The target is a stress-response A/B barrel domain-containing protein from an Acidobacteriota bacterium.

Target sequence: MGGGERLLAVRVSALGVDRGRIDVAADARSEDLPRLVPHRHPQHRRRHGRGRDQRRRTVILHLVSFKYKKDTGVSARDDHRARLRALKDLDGVIDLKVGEDIVRSARSYDTGLMIVFRDRAALDAYQKNDRHVPIAQLGVAVSEHIVAVDFET

Starting minibinder sequence: QPSKYAVLVEISDEDGNLVKSSILVFKGNKITANFSDGTVKEYINKKGEMTYESGVEKLKEIYKDEDPSVLKKILIQFRKTYRKLVLGQ

Predicted complex (target, then binder):
């Protein structure tokens, strides 16, 4: 009986919703809505400096760590990482790495994402990018925790 | 009525292993499908805003190569999800 494919299971589930003027999730219990809110860059005053020259361009390093839900299976984790890797060709992305944690300690997360953006404008565009946003929503759906840091280097 | 929503379609084997997935983003008159192989395609309702009925027709187009039993399951579950997300039920 070669009926393996006739036994496929299907799930259709919500990833996210935007109701326009008011950003309220369809499930009123969502605690993750603020994670996707655009952020603003504060103004900085700098002291008088020397060595202003043509040498280095700063880039933006975007580091994200994902801790998957216990019920997110290996194949779903592989799918998420593959979708993240597909973002490497976006405009303004200088480099992109996705990897699985190798230490597996009590404080370890499961997947790491590192993106080097050309500049702040590239990072800001990425946050709203139509190829990235649904993958970010997938990340929220499969993860129990996501943490990030963005810095100039 | 939401201005934009997204659903995840997961096809798994009996052991729960993901065989393939799609992220479908509904906005305005189109569905943008993000397939697990990295490809992205748009499906457009040329008559106007995406309705439940036009969404079902696009789902039949998106999943036309799947086994009819798989497509049937997708449509049943999409109806439930649509009622919750779009109609607030």
């Amino acid at each position: 009986m070669g009926g393996g494919e006739r036994l496929l299971a299907v799930r259709v589930s919500a990833l996210g919703v935007d109701r326009g003027r008011i950003d309220v999730a369809a499930d009123a219990r969502s605690e993750d809505l603020p994670r996707l809110v655009p952020h603003r860059h504060p103004q900085h005053r700098r002291r008088h400096g020397r060595g202003r020259d043509q040498r280095r361009r700063t880039v933006i390093l975007h580091l994200v760590s994902f801790k998957y839900k216990k019920d997110t299976g290996v194949s779903a984790r592989d799918d998420h990482r593959a979708r993240l890797r597909a973002l490497k060709d976006l405009d303004g992305v200088i480099d992109l790495k996705v990897g699985e944690d190798i230490v597996r300690s009590a404080r370890s997360y499961d997947t790491g994402l590192m993106i080097v953006f050309r500049d702040r404008a590239a990072l800001d565009a990425y946050q709203k990018n139509d190829r990235h946003v649904p993958i970010a929503q997938l990340g929220v759906a499969v993860s129990e925790h996501i943490v990030a840091v963005d810095f100039e280097t | 009525q939401p201005s934009k929503y997204a659903v995840l379609v997961e096809i798994s084997d009996e052991d729960g292993n993901l065989v393939k997935s799609s992220i479908l983003v509904f906005k305005g008159n189109k569905i943008t499908a993000n397939f697990s192989d990295g490809t992205v395609k748009e499906y457009i309702n040329k008559k106007g805003e995406m309705t439940y009925e036009s969404g079902v027709e696009k789902l039949k187009e998106i999943y036309k190569d799947e086994d009819p039993s798989v497509l049937k399951k997708i449509l049943i579950q999409f109806r439930k999800t649509y009622r919750k997300l779009v109609l607030g039920q």

All structures and binding outcomes here are computed predictions, not measurements.

Q: Is I23F, in the binder's second strand, expected to weaken binding relative to the starting design?

A: Yes, far weaker binding is expected. Binder I23 nestles among the target's L15, R83, P134 and L138, but with phenylalanine there, the complex cannot be modelled reliably. The rigid ring is probably too bulky for a space that suits isoleucine.

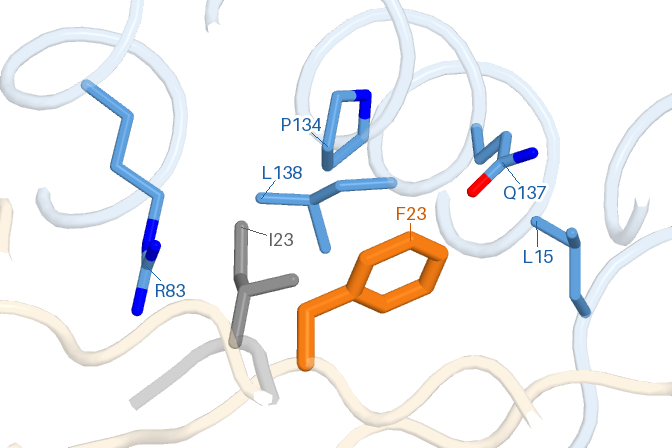
I23F beside target L15, R83, P134 and L138, with the old side chain gray, the new one orange and target residues blue. Each close-up shows one of several predicted models, with close polar atoms joined by dashes; only those that persist from model to model count as bonds in the text.

Q: After L85E, in the binder's second helix, does predicted binding go down?

A: No, it stays about level, and the change is not kept. Glutamate retains leucine's contact with target A14 and its backbone hydrogen bond to target R19, but loses target V17. Binder Q77 loses its bonds to target V10 and V12 and its contact with R11, while binder T81 settles against target V12 and binder V86 bonds through its backbone to target R19. The gains may offset the losses.

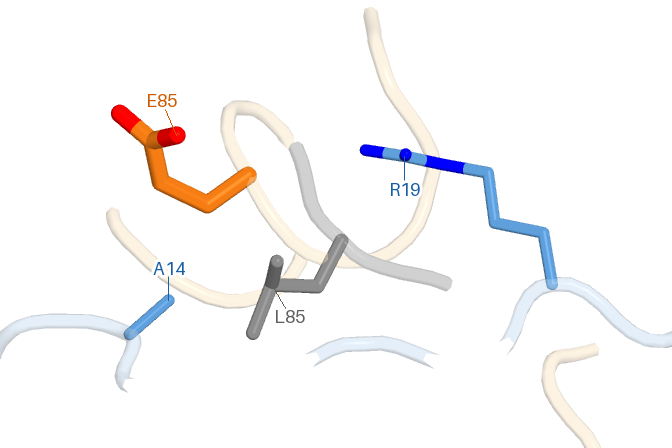
L85E near target A14 and R19, with the old binder overlaid on the new pose.

Q: Does L8N, in the binder's first strand, favor predicted binding or disfavor it?

A: It strongly disfavors it. Binder L8 pairs its backbone with target S13 and rests its side chain against target L15 and L138. With asparagine, no dependable bound arrangement emerges. Burying a polar amide between those leucines would likely cost it its bonds to water and offer little in return.

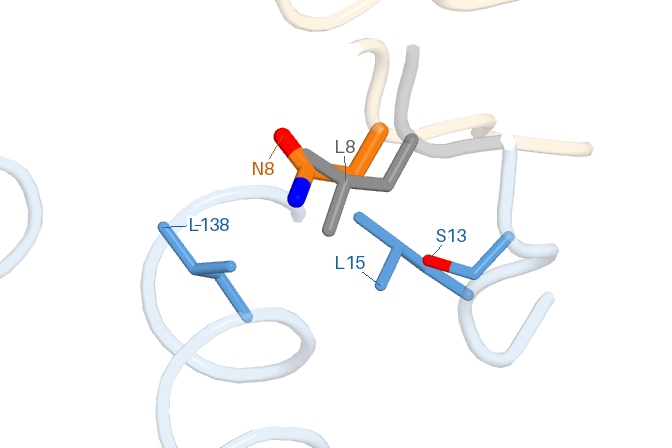
L8N with target S13, L15 and L138.

Q: Which way does V7L, also in the binder's first strand, shift predicted affinity?

A: Downward. Valine touches target V12, and the longer leucine reaches target A14 as well. However, binder P2 loses target V17, and binder S3 loses its hydrogen bonds to target D18. The extra bulk may pry the end of the strand away, so a local gain comes at a price elsewhere.

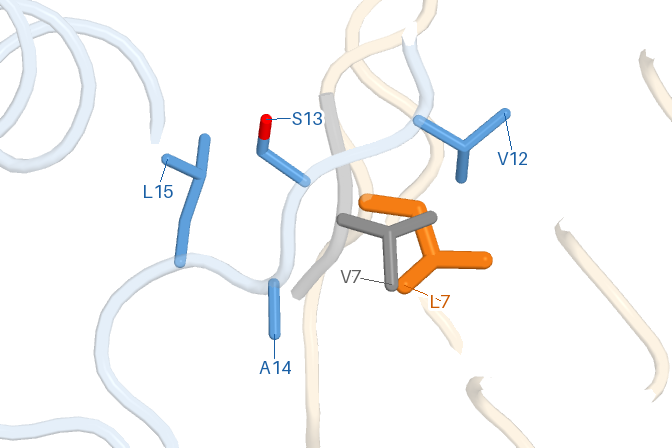
V7L alongside target V12, S13, A14 and L15.

Q: Is the variant with I11R, farther along that strand, expected to bind less well than the running best?

A: Yes, much weaker binding is predicted. Binder I11 makes a hydrophobic contact with the target's L8, and the arginine variant has no convincing placement on the target. A long, charged side chain seems a poor partner for that leucine.

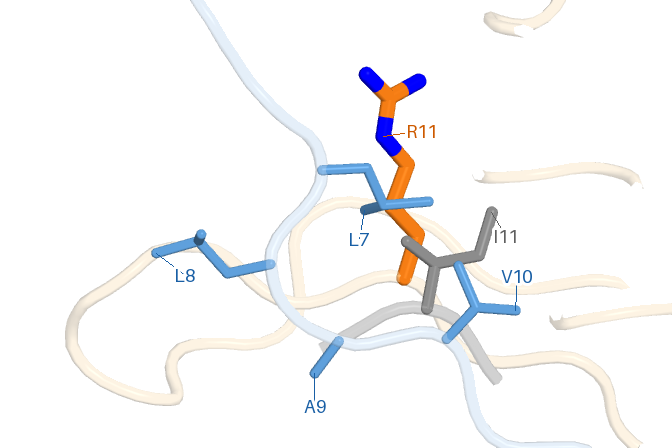
I11R beside target L7, L8, A9 and V10.

Q: With E14M, in the loop after the binder's first strand, does modelled binding drop?

A: Yes, it drops. Glutamate and methionine both lean against target L7, while distant binder S3 loses its backbone pairing with target D18. The local contacts do not explain the decline.

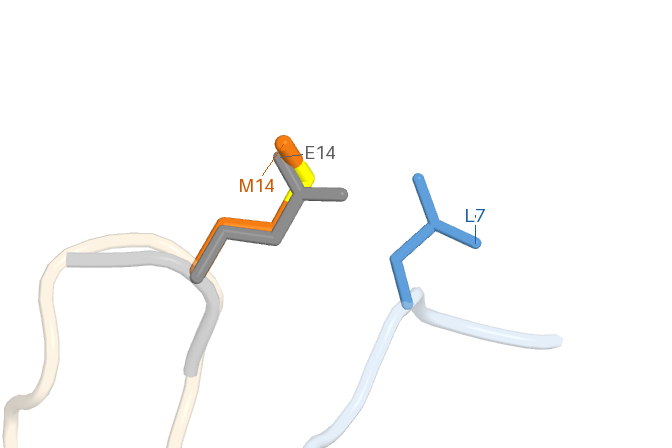
E14M next to target L7.

Q: Do A6N in the binder's first strand and L18Y and S36E in its loops together favor predicted binding?

A: No, they heavily disfavor it, and the binder shifts position. Binder N6 keeps alanine's backbone pairing with target L15 but not with G16. Binder residue 18 leaves target S75 and D79 for D130, and residue 36 drifts from the fringe of target D79 and R83 toward V133 and Q137.

Binder K4 gains a salt bridge to target D71, but binder V7 loses target V12 and binder S21 loses bonds to target D79 and R83. No single change can be blamed.

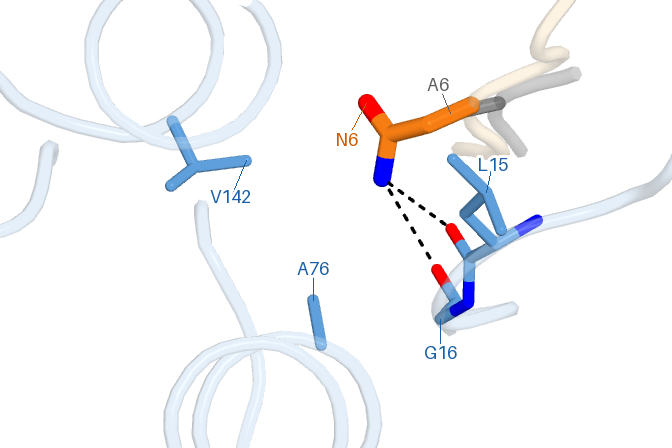
A6N with target L15, G16, A76 and V142, the old binder superimposed on the new pose.

Q: In which direction does R79K, in the binder's second helix, move predicted affinity?

A: It falls. Neither arginine nor lysine holds a lasting contact with the target, and the charge is unchanged, so the interface offers no explanation.

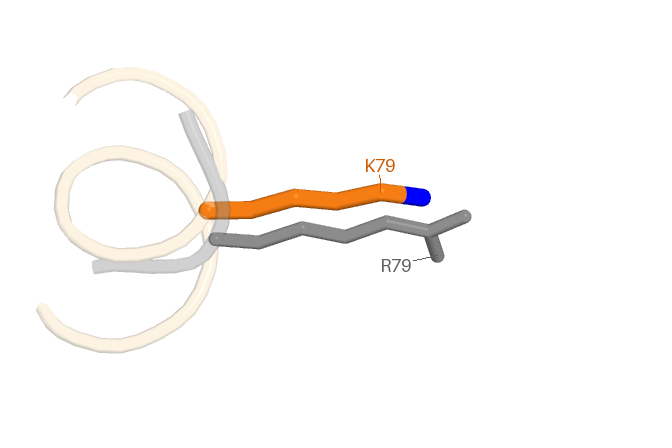
R79K, with no target residue near enough to draw.

Q: Is A6S, in the binder's first strand, expected to weaken binding?

A: No, better binding is expected, and this variant becomes the running best. Serine preserves alanine's backbone pairing with target L15 and G16, and adds hydrogen bonds to the target's G16 backbone and to Q137. Binder S36 also gains hydrogen bonds to target D79 and R83. A small hydroxyl seems able to reach polar partners without disturbing the paired strands.

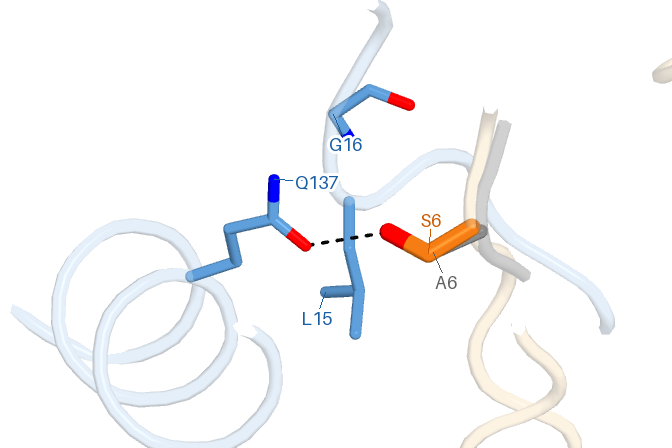
A6S with target L15, G16 and Q137.

Q: After V7A in the binder's first strand, G16A in a loop and F78Y in its second helix, does predicted binding go down?

A: Yes, sharply, and no trustworthy complex is found. Binder V7 had rested against target V12, while binder G16 and F78 only grazed target S75 and V12, respectively. Trimming the valine may remove useful packing, but either of the other changes could be responsible.

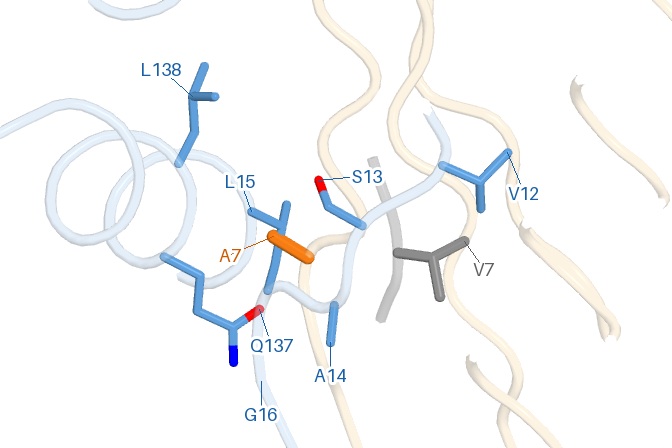
V7A overlaid on the earlier design's pose, near target V12 through G16, Q137 and L138.

Q: Does combining E10Q in the binder's first strand with the loop changes E49P and D67K favor predicted binding or disfavor it?

A: It favors it, and all three join A6S in the running best. Binder Q10 keeps the backbone pairing with target R11, and binder L18 picks up target A76. Binder position 49 has no persistent target contact before or after. Binder D67 sat near the similarly negative target E5, so lysine may relieve a repulsion even without a steady contact of its own. The three contributions cannot be separated.

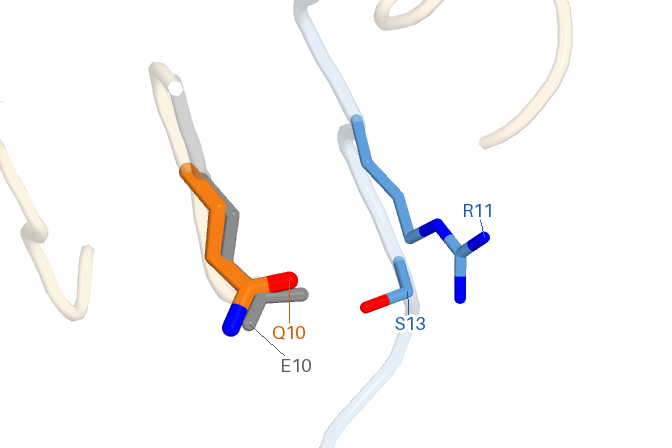
E10Q beside target R11 and S13.

Q: Which way does S21D, in the binder's second strand, push predicted affinity?

A: Steeply downward. Serine hydrogen-bonds to both D79 and R83 on a target helix. Aspartate keeps the backbone bond to target R83 and forms a salt bridge with it, but also puts a negative charge beside target D79. Binder S6 loses its side-chain bond to target G16, and binder L18 loses target A76.

Even a new salt bridge between binder K67 and target E5 does not compensate. A neutral hydroxyl, able to donate and accept hydrogen bonds, probably suits this mixed-charge site better.

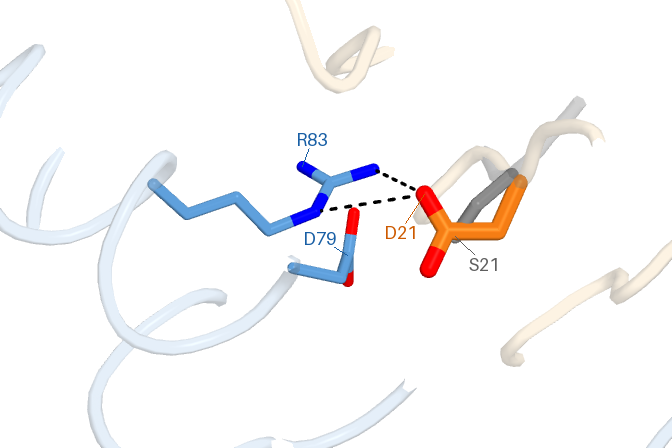
S21D with target D79 and R83.

Q: Is the binder loop change E14L expected to weaken binding?

A: No, comparable binding is expected, and E14 stays. In the running best, this glutamate touches target R6 and L7 and hydrogen-bonds to the latter's backbone. Leucine keeps only the packing against target L7, and binder L18 slips off target A76. The contacts leave it unclear why leucine is tolerated when methionine, in an earlier background, is not.

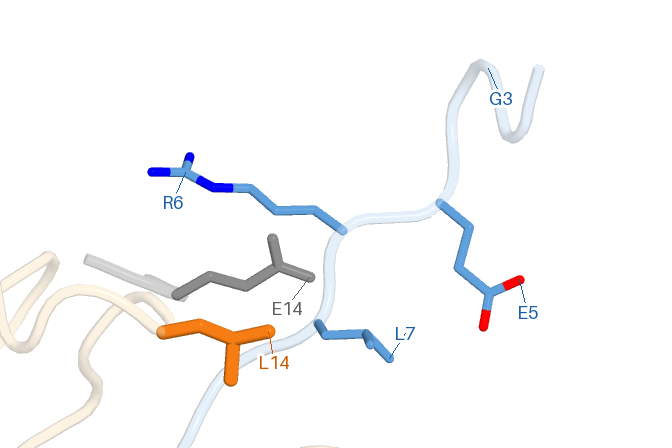
E14L near target G3, E5, R6 and L7.

Q: Does modelled binding fall after V7S, in the binder's first strand?

A: Yes, a long way. Valine sits against target V12, whereas serine only skims target V12, S13 and L15. Binder S6 also loses its side-chain bond to target G16, and binder L18 its contact with target A76. Taken with V7L, this suggests that the position needs a side chain both hydrophobic and compact.

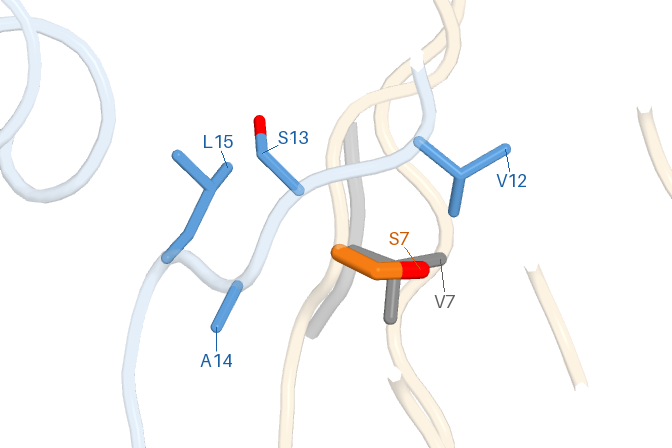
V7S alongside target V12, S13, A14 and L15.

Q: Do the binder loop changes N17Q and D37R, together with I74P in its second helix, favor predicted binding or disfavor it?

A: They disfavor it severely, leaving no reliable model of the complex. Binder N17 and D37 had only fleeting contact with target S75 and A86, respectively, while binder I74 lay against target V10. Proline tends to break helices, which makes it a plausible cause, but this variant does not isolate it.

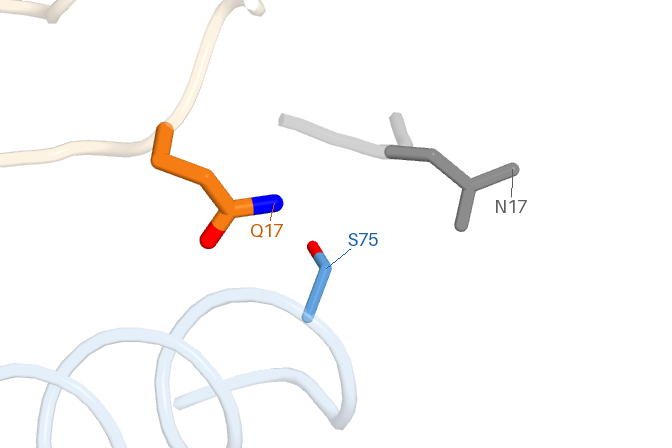
N17Q near target S75, overlaid on the earlier design's pose.

Q: Which way does S22T, in the binder's second strand, shift predicted affinity?

A: Upward, and it is carried into the running best. Serine and threonine both merely brush target R83, though binder K67 now lies against target E5. The local contacts do not account for the gain. Threonine's branched side chain generally suits strands, so it may steady the binder's own sheet.

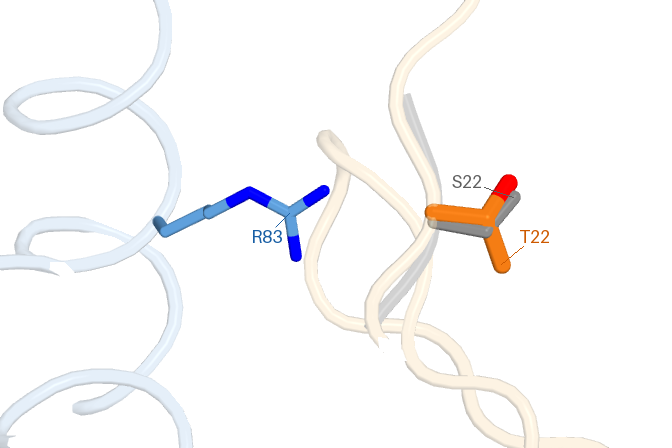
S22T near target R83.

Q: Is the variant with S6F, in the binder's first strand, expected to bind less well than the running best?

A: Yes, weaker binding is predicted. Phenylalanine maintains the backbone pairing with target L15 and G16 and spreads across target L15, V17, V133, P134 and Q137, but gives up serine's side-chain hydrogen bonds. Binder L85 gains contact with target G16 and V17, yet binder V7, I23 and Q77 lose their packing with target V12, L15 and R11, respectively. The ring appears to make room for itself at the expense of the surrounding fit.

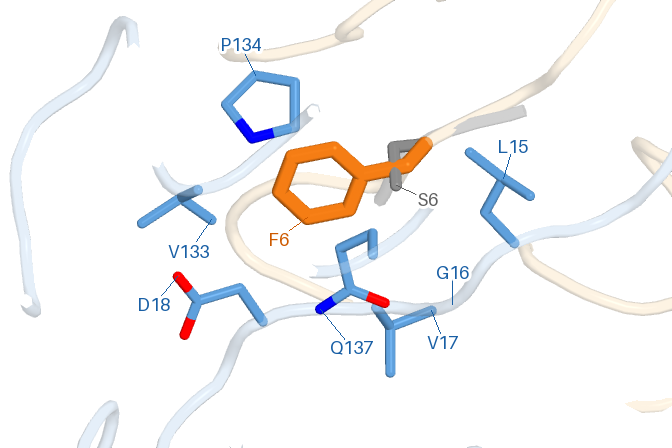
S6F among target L15, G16, V17, V133, P134 and Q137.

Q: After K4V, near the start of the binder's first strand, does predicted binding go down?

A: No, it holds roughly steady, and K4 stays. Lysine and valine make the same backbone hydrogen bond with target D18, which may be why swapping the side chain matters little.

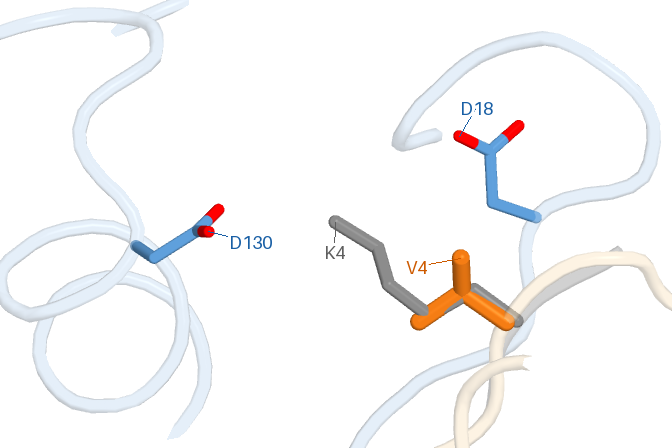
K4V near target D18 and D130.

The best design overall carries A6S, E10Q, S22T, E49P and D67K. It has a confidently modelled interface and is predicted to bind far better than the starting design.

Final minibinder sequence: QPSKYSVLVQISDEDGNLVKSTILVFKGNKITANFSDGTVKEYINKKGPMTYESGVEKLKEIYKDEKPSVLKKILIQFRKTYRKLVLGQ

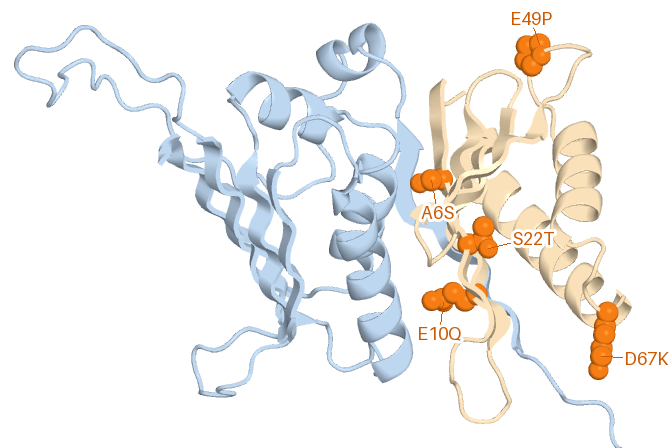
The final complex, with the target pale blue, the binder pale orange and the side chains that differ from the start as orange spheres.

Against this target, the predictions favor a binder whose first strand pairs backbone to backbone with the target strand running from A9 to D18. Hydrophobic side chains support that pairing: binder V7 against target V12, binder I11 against target L8, and binder L8 and I23 against target L15 and L138. The binder's second helix covers the same target strand, with I74 on target V10 and Q77 bonding to the target backbone.

Small hydroxyls are favored at binder position 6, facing target G16 and Q137, and at position 21, between target D79 and R83. Threonine is preferred at binder position 22. Lysine at binder position 67 ends up in a salt bridge with target E5, though its benefit is seen only alongside other changes. Binder positions 4 and 85 tolerate the substitutions tried.

The predictions argue against polar or charged replacements at binder positions 7, 8 and 11, extra bulk at 6, 7 and 23, and a negative charge beside target D79. Throughout, a side chain that fits without disturbing its neighbors tends to fare better than one that simply touches more of the target.